Q: The target is a TetR family transcriptional regulator from Microbacteriaceae: MSSTSDRATSDRPTGRPRTIDPDAVSLVALRLFDEQGFDAVSMDDVATAAGVSRRSLFRLFPNKAALVWGGLDEFASRFGDALRERPSTESSSVALRAAYRIGATFPDDAVEVTRHRLRVIRANPSLEHVGAATVTSLTDAIVRFVAERDGATPDDLAVSVRAHALAAAASAALTWWALHGDGRPEDVVDRALALLA

The starting nanobody, numbered sequentially along its chain, is: QVQLVESGGGLVQPGGSLRLSCAASGFDVIFGYMTWVRQAPGKGPEWIATIMFMGITLYADSTKGRFTISRDNAKNTLYLQMTSLKPEDTALYYCARMRRPSGDPDDIEYRGPGTQVTVSS

Computed backbone of the complex, before any changes:
């Protein structure tokens, strides 16, 4: 979490830092989970290793799963904005491929934490269970987008198959990138979606 | 067109409860940092709660334990359940989509007109 504004200059009564860097805390936690196992690391262990108070940690991350899943919000935000902004003349497949590429374009300083995050998710089935309802909601939003673009209904077989296939390919591409990829995640996602074309 | 429309405000006695709703259109709430903010007369905006893509919730210390943010992705609606209300909770409450999960008003991308909550004995 970053709360920086150029217009927030002035003489303030306090000189305390305004925010803790959630990505820095998440990276510390993800390294512990990777090294010691997700189940073996407590929230207290994370607070100690990150050099933050227990209260500050729980304010940012209400539980261990939040330390892992929380960084994917930036992907979702970029993806959702990109979908909304795609030209209405593009097919659903073209629009989704572009939106996934934009969504996967993490800033340079977030690439390595994202890699660790995806590795930890891949290695820990209990974390996949926590994310399942959200993945369903994401896929439902993609189904609605495809239906609207294709002039069809969300029940249409082709709509359902296209939405689910593209979502699964993007997920597989990001996992593959986290385990094996050297380059930018958006390039791997883009190549994966091109394979389905 | 992005629109956010709040409802559920009103007059309530101390110790009471209210549930605020925020109906969103023009985007899916799952893709946003959906946030409740309040503003009391003569004061600046105060961040209350944010719900994130994965359903993770963050709360301001002032309302933690008394207020609960939630969303219904199928109805594209954000909620704030408020309990144990105090006169200090009197404010205009509005929902917002934030550029990032912060309490900084400069990060507001879109907001609704708000719904008034008045806690008075």
């Amino acid at each position: 979490m970053s709360s920086t504004s150029d217009r927030a200059t002035s003489d303030r009564p306090t000189g305390r830092p305004r925010t803790i860097d959630p990505d820095a805390v998440s990276l510390v936690a993800l390294r512990l989970f990777d090294e010691q196992g997700f189940d073996a690391v407590s929230m207290d262990d994370v607070a100690t290793a990150a050099g933050v108070s227990r209260r500050s940690l729980f304010r940012l991350f209400p539980n261990k799963a939040a330390l892992v899943w929380g960084g994917l919000d930036e992907f979702a935000s970029r993806f959702g904005d990109a979908l909304r902004e795609r030209p209405s003349t593009e097919s659903s497949s073209v629009a989704l491929r572009a939106a996934y590429r934009i969504g996967a374009t993490f800033p340079d300083d977030a690439v390595e934490v994202t890699r660790h995050r995806l590795r930890v998710i891949r290695a820990n089935p209990s974390l996949e269970h926590v994310g399942a309802a959200t993945v369903t909601s994401l896929t439902d939003a993609i189904v609605r987008f495809v239906a609207e673009r294709d002039g069809a209904t969300p029940d249409d077989l082709a709509v359902s198959v296209r939405a689910h296939a593209l979502a699964a390919a993007a997920s597989a591409a990001l996992t593959w990138w986290a385990l094996h990829g050297d380059g930018r995640p958006e390039d791997v996602v883009d190549r994966a979606l091109a394979l389905l074309a | 067109q992005v629109q956010l429309v709040e409802s559920g405000g009103g007059l309530v006695q101390p110790g009471g409860s209210l549930r605020l709703s925020c109906a969103a259109s023009g985007f899916d709430v799952i893709f946003g940092y959906m946030t409740w903010v309040r503003q009391a007369p003569g004061k600046g905006p105060e961040w209350i709660a944010t719900i994130m893509f994965m359903g993770i919730t963050l709360y301001a210390d002032s309302t933690k334990g008394r207020f609960t943010i939630s969303r219904d992705n199928a109805k594209n609606t954000l909620y704030l359940q408020m309990t144990s209300l105090k006169p200090e909770d009197t404010a205009l409450y509005y929902c917002a989509r934030m550029r990032r999960p912060s309490g900084d008003p400069d990060d507001i991308e879109y907001r609704g007109p708000g719904t008034q909550v008045t806690v008075s004995s």

A: All structures here, and all effects on binding, are computed rather than measured.

Q: How does the first candidate, M52Y/T57W/R97W, fare?

A: It comes out behind the start in the prediction. In the binder's CDR3, Arg97 forms a salt bridge with target Asp81, whereas Trp97 lies against target Arg84. In CDR2, Tyr52 only grazes target Asp73, where methionine packs, and Trp57 stays peripheral. The lost charge pair may matter, but the pose shifts and the changes cannot be separated.

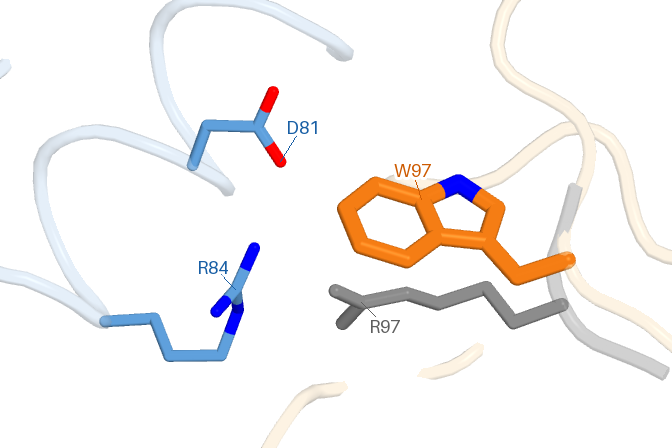
R97W beside target Asp81 and Arg84, with the old side chain gray, the new one orange and target residues blue. These views use one predicted model apiece and draw its polar contacts as dashes; a bond that most other predictions lack is treated as absent in the text.

Q: What about Y33F/L58V?

A: The pair is predicted to be harmless but no improvement, so the start remains the running best. Phe33 in CDR1 still rests on target Asp73 but lacks the hydroxyl that bonds to the target's Glu74 backbone. The shorter Val58 in CDR2 loses contact with target Leu60. Neither interaction seems essential here.

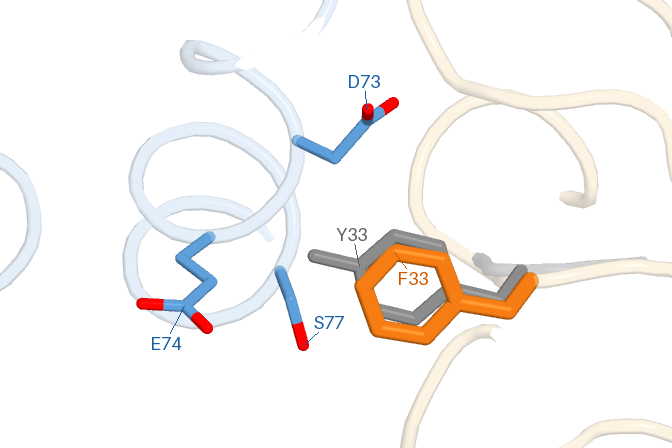
Y33F with target Asp73, Glu74 and Ser77.

Q: And D28I/F31Y/I56N?

A: This candidate falls far behind in the prediction. Beforehand, binder Asp28 pairs with target Arg144, binder Ile56 meets target Pro62 and Ala66, and binder Phe31 nestles among target Ala76, Phe79, Gly80, Leu138 and Ala141. Polar groups may suit those greasy patches poorly, but no reliable pose emerges to show which change is responsible.

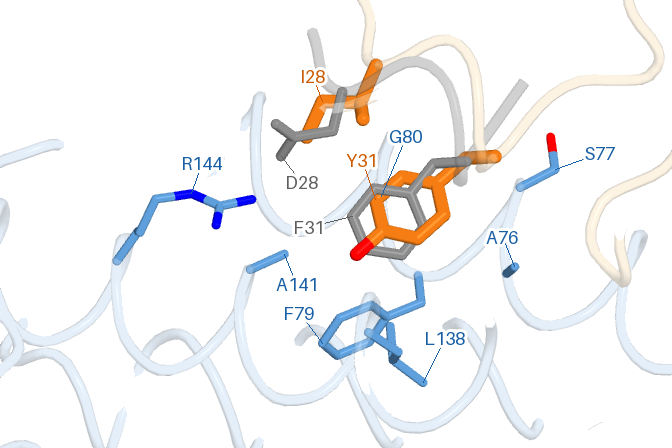
F31Y and D28I with target residues including Phe79, Leu138 and Arg144.

Q: What does F53M do?

A: It is predicted to be harmful. The Phe53 ring in CDR2 lies against target Leu72, Asp73, Ala76, Thr134 and Leu138, with a backbone hydrogen bond to Asp73. Methionine reaches only target Ala76 and Ser77, and the shifted binder loses its Arg97 salt bridge. A broad ring probably fills this site better than a flexible chain.

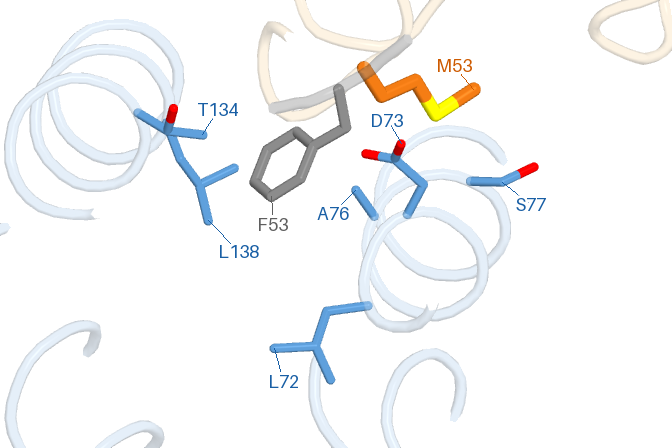
F53M amid target Leu72, Asp73, Ala76, Ser77, Thr134 and Leu138.

Q: How does L58Y compare?

A: It comes out ahead in the prediction and becomes the running best. Where binder Leu58 simply leans on target Leu60, tyrosine hydrogen-bonds to that residue's backbone and packs against target Pro13 and Pro62. Aromatic rings sit well on prolines, which may explain the gain. The pose adjusts too, bringing binder Tyr33 against target Ser77.

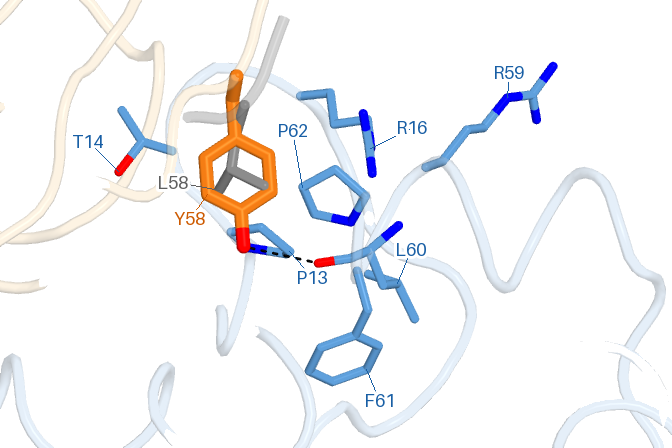
L58Y with target residues including Pro13, Leu60 and Pro62.

Q: What happens with M54F/D106G?

A: The prediction puts it behind the running best. Met54 in CDR2 contacts target Trp69, Gly131 and Thr134, and phenylalanine exchanges Gly131 for Leu72. Neighboring binder Phe53 loses its backbone bond to target Asp73. Since binder position 106 has no stable contact either way, the bulky ring is the likelier cause.

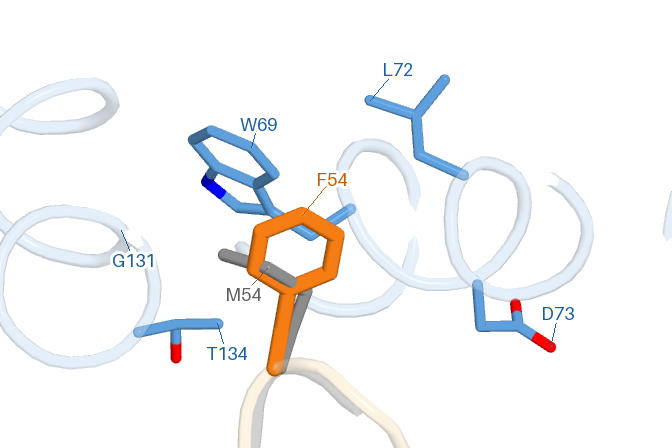
M54F with target Trp69, Leu72, Asp73, Gly131 and Thr134.

Q: And G26A/Y58M?

A: Together they are predicted to be harmful. Binder Ala26 gains a backbone hydrogen bond to target Arg84. Binder Met58 keeps target Pro62, but gives up Pro13 and the bond to the Leu60 backbone. That fits the idea that tyrosine's ring and hydroxyl are useful here.

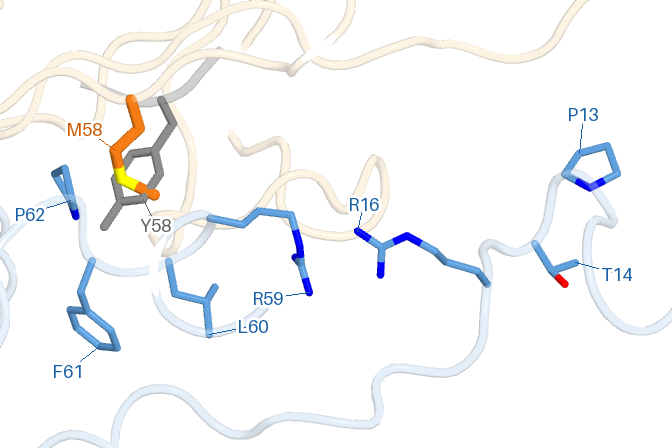
Y58M with the target around Pro13, Leu60 and Pro62.

Q: Where does M54K land?

A: Far behind in the prediction, with no dependable placement of the binder. Lysine is long and flexible like methionine, but would bring a charge into the spot beside target Trp69, Gly131 and Thr134. The cost of burying that charge is a plausible explanation.

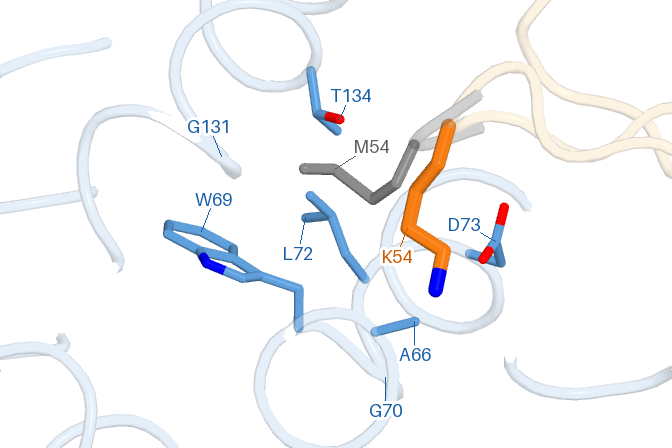
M54K with target residues including Trp69, Gly131 and Thr134.

Q: What of M52S/M54I/P101Y?

A: This combination is predicted to be harmful. The small binder Ser52 loses most of methionine's contact with target Asp73, while binder Ile54 keeps target Trp69 and Thr134 but not Gly131. In CDR3, Tyr101 gains packing on target Leu60 and a bond to the Arg59 backbone. The losses in CDR2 may outweigh those gains.

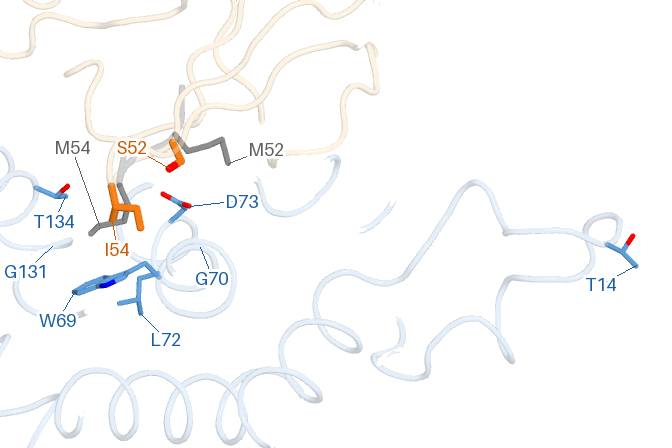
M54I and M52S with target residues including Trp69, Asp73 and Thr134.

Q: How does I30F do?

A: It comes out far behind in the prediction. Ile30 in CDR1 rests on target Ser137, and phenylalanine also reaches Thr134 and Leu138. However, the pose shifts, parting binder Tyr33 from target Ser77 and binder framework Asn73 from target Ser137. In this setting the ring seems to fit only at its neighbors' expense.

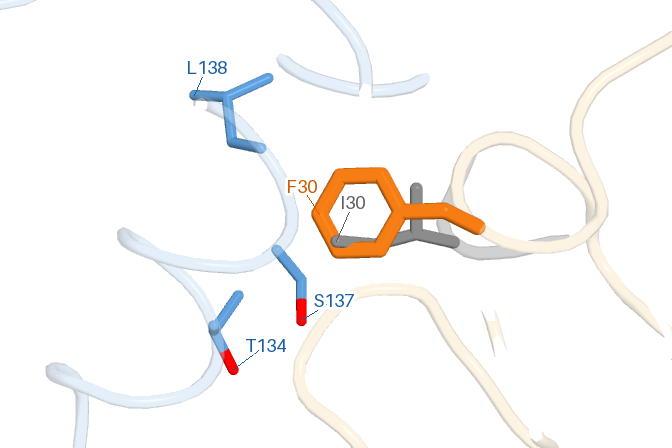
I30F beside target Thr134, Ser137 and Leu138.

Q: And G32H?

A: The change is predicted to be harmful. Gly32 in CDR1 has no lasting contact, and histidine merely brushes target Ser77 and Asp81. As the pose moves, binder Asp28 loses its salt bridge to target Arg144, and binder Ile56 leaves target Trp69. The added bulk apparently disturbs more than it contributes.

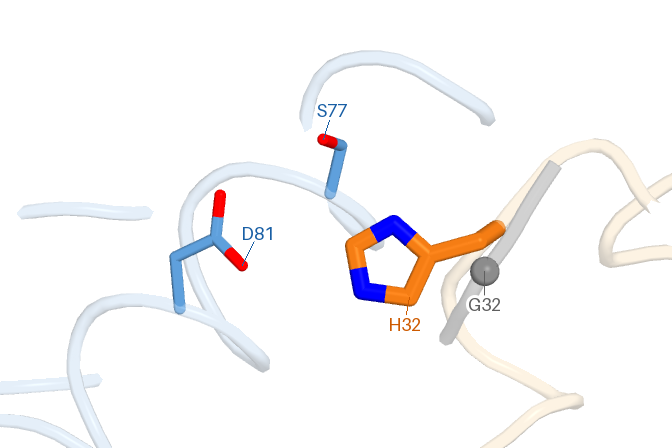
G32H beside target Ser77 and Asp81.

Q: What about G32H/Y33A?

A: This pair comes out ahead in the prediction and joins Tyr58 in the running best. The binder adopts a different pose, with its His32 packing against and hydrogen-bonding to target Ser77, previously the partner of binder Tyr33. Ala33 just skims target Asp73. Since histidine alone falls behind, removing the neighboring ring probably lets it settle against the helix.

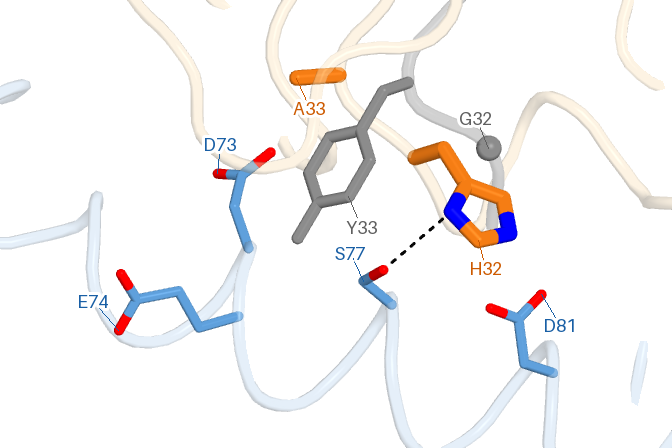
Y33A and G32H with target Asp73, Glu74, Ser77 and Asp81.

Q: What is the effect of P105V?

A: It comes out level in the prediction and is not kept. Pro105 in CDR3 hardly reaches target Pro13, and valine has no steady partner. Binder Phe31 picks up target Ala76, but position 105 itself appears to matter little.

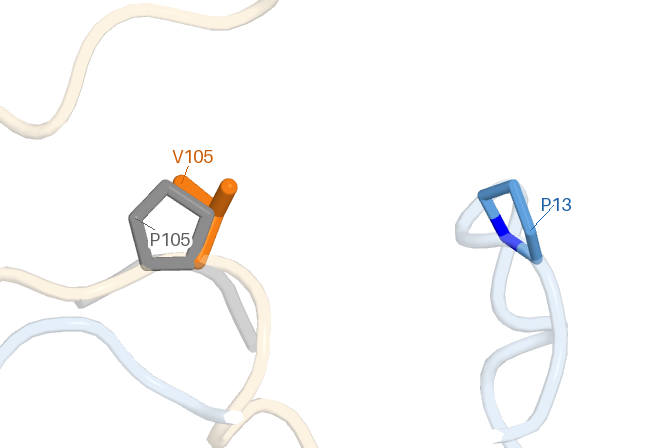
P105V with target Pro13.

Q: How about F31N/H32K?

A: It is predicted to be very harmful. Binder Asn31 retains a backbone bond to target Ser77 but loses the ring's packing on target Phe79, Gly80 and Ala141. Binder Lys32 still bonds to Ser77 and forms a salt bridge with target Asp81, while binder Arg97 loses its own. Trading one charge pair for another probably cannot repay the missing hydrophobic contact.

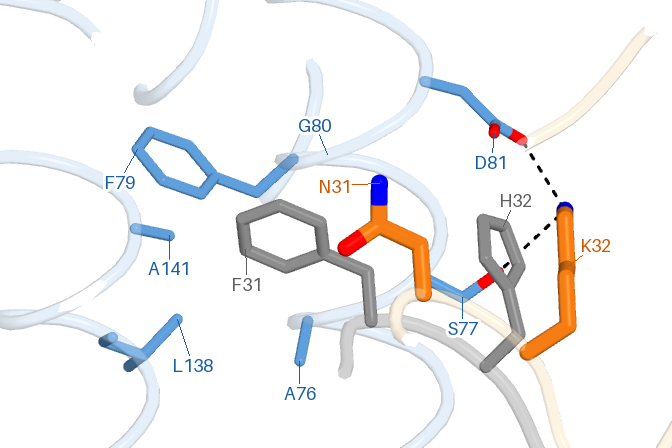
F31N and H32K with target residues including Ser77, Phe79, Asp81 and Ala141.

Q: And G26Q/I30F/P105V?

A: The set is predicted to be helpful, and all three changes enter the running best. Binder Ile30 only grazes the target in this pose, whereas Phe30 packs against target Ser137, Leu138 and Ala141 without moving the binder. Binder Gln26 keeps glycine's backbone bond to target Arg84, and Val105 has no stable contact. The pose that comes with G32H/Y33A may leave room for the previously costly ring, though this candidate does not isolate it.

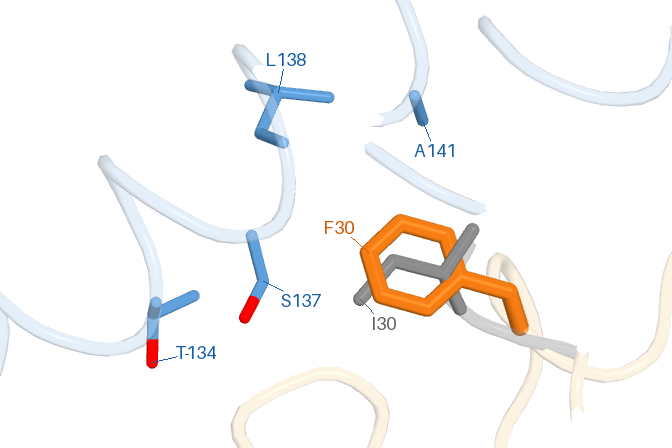
I30F with target Thr134, Ser137, Leu138 and Ala141.

Q: How does D28N/R97Y/D107G fare?

A: It comes out behind in the prediction. Binder Asp28, Arg97 and Asp107 form salt bridges with target Arg84, Asp81 and Arg18, respectively. All are lost, although Tyr97 still hydrogen-bonds to Asp81. New packing by binder Phe30 and Ile56 does not compensate, suggesting that the charge pairs matter as a group.

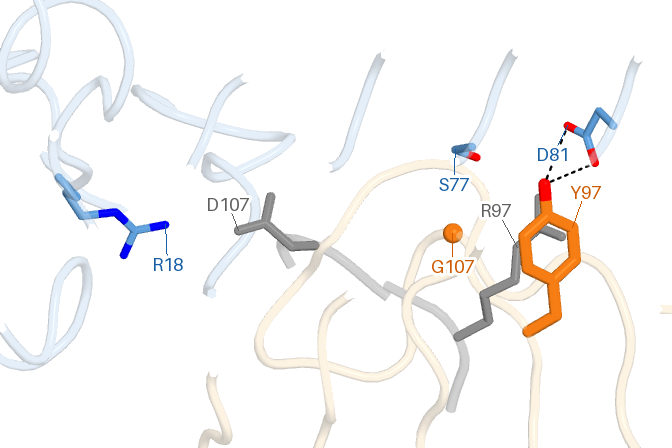
R97Y and D107G with target Arg18, Ser77 and Asp81.

Q: What does H32Y/G103T do?

A: It is predicted to be strongly harmful. Binder Tyr32 bonds to target Asp81 and still rests on Ser77, but loses histidine's hydrogen bond to that serine. In CDR3, Thr103 loses glycine's backbone bond to target Arg59, and the shifted binder also gives up its Asp28 and Arg97 salt bridges. Either the larger ring or a less flexible loop could be responsible.

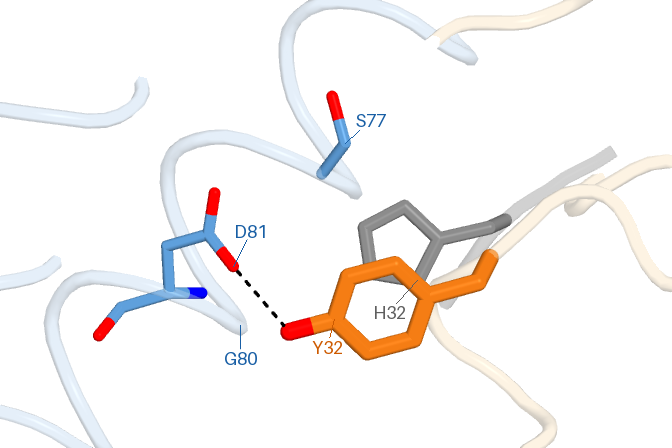
H32Y with target Ser77, Gly80 and Asp81.

Q: Which design is best overall?

A: The one carrying G26Q/I30F/G32H/Y33A/L58Y/P105V, which comes out far ahead of the start in the prediction and has a confidently modelled interface: QVQLVESGGGLVQPGGSLRLSCAASQFDVFFHAMTWVRQAPGKGPEWIATIMFMGITYYADSTKGRFTISRDNAKNTLYLQMTSLKPEDTALYYCARMRRPSGDVDDIEYRGPGTQVTVSS

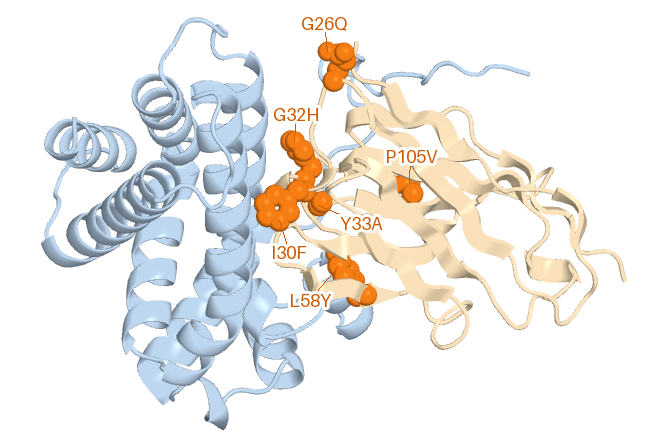
The final complex, with the target pale blue, the binder pale orange and side chains that differ from the start as orange spheres.

Q: What does this target want from a binder?

A: The predictions favor a hydrophobic core against the target's helices. Binder Phe31 covers target Ala76, Phe79 and Gly80, binder Phe53 sits among target Leu72, Ala76 and Leu138, and a flexible, uncharged Met54 meets target Trp69. They also favor binder Tyr58 beside target Pro62, and binder His32 bonding to target Ser77 and Asp81 when its neighbor is the small Ala33. Binder Phe30 appears in a favored design only with that pair present.

Around the core, they favor complementary charges: binder Asp28 opposite target Arg84, binder Arg97 opposite target Asp81, and binder Asp104 and Asp107 opposite target Arg18. They disfavor lysine at binder position 54, losing the ring at 53, and combinations that make 31 polar, strip the salt bridges, or enlarge His32 and Gly103. Added bulk tends to be predicted harmful when its new contacts displace existing ones.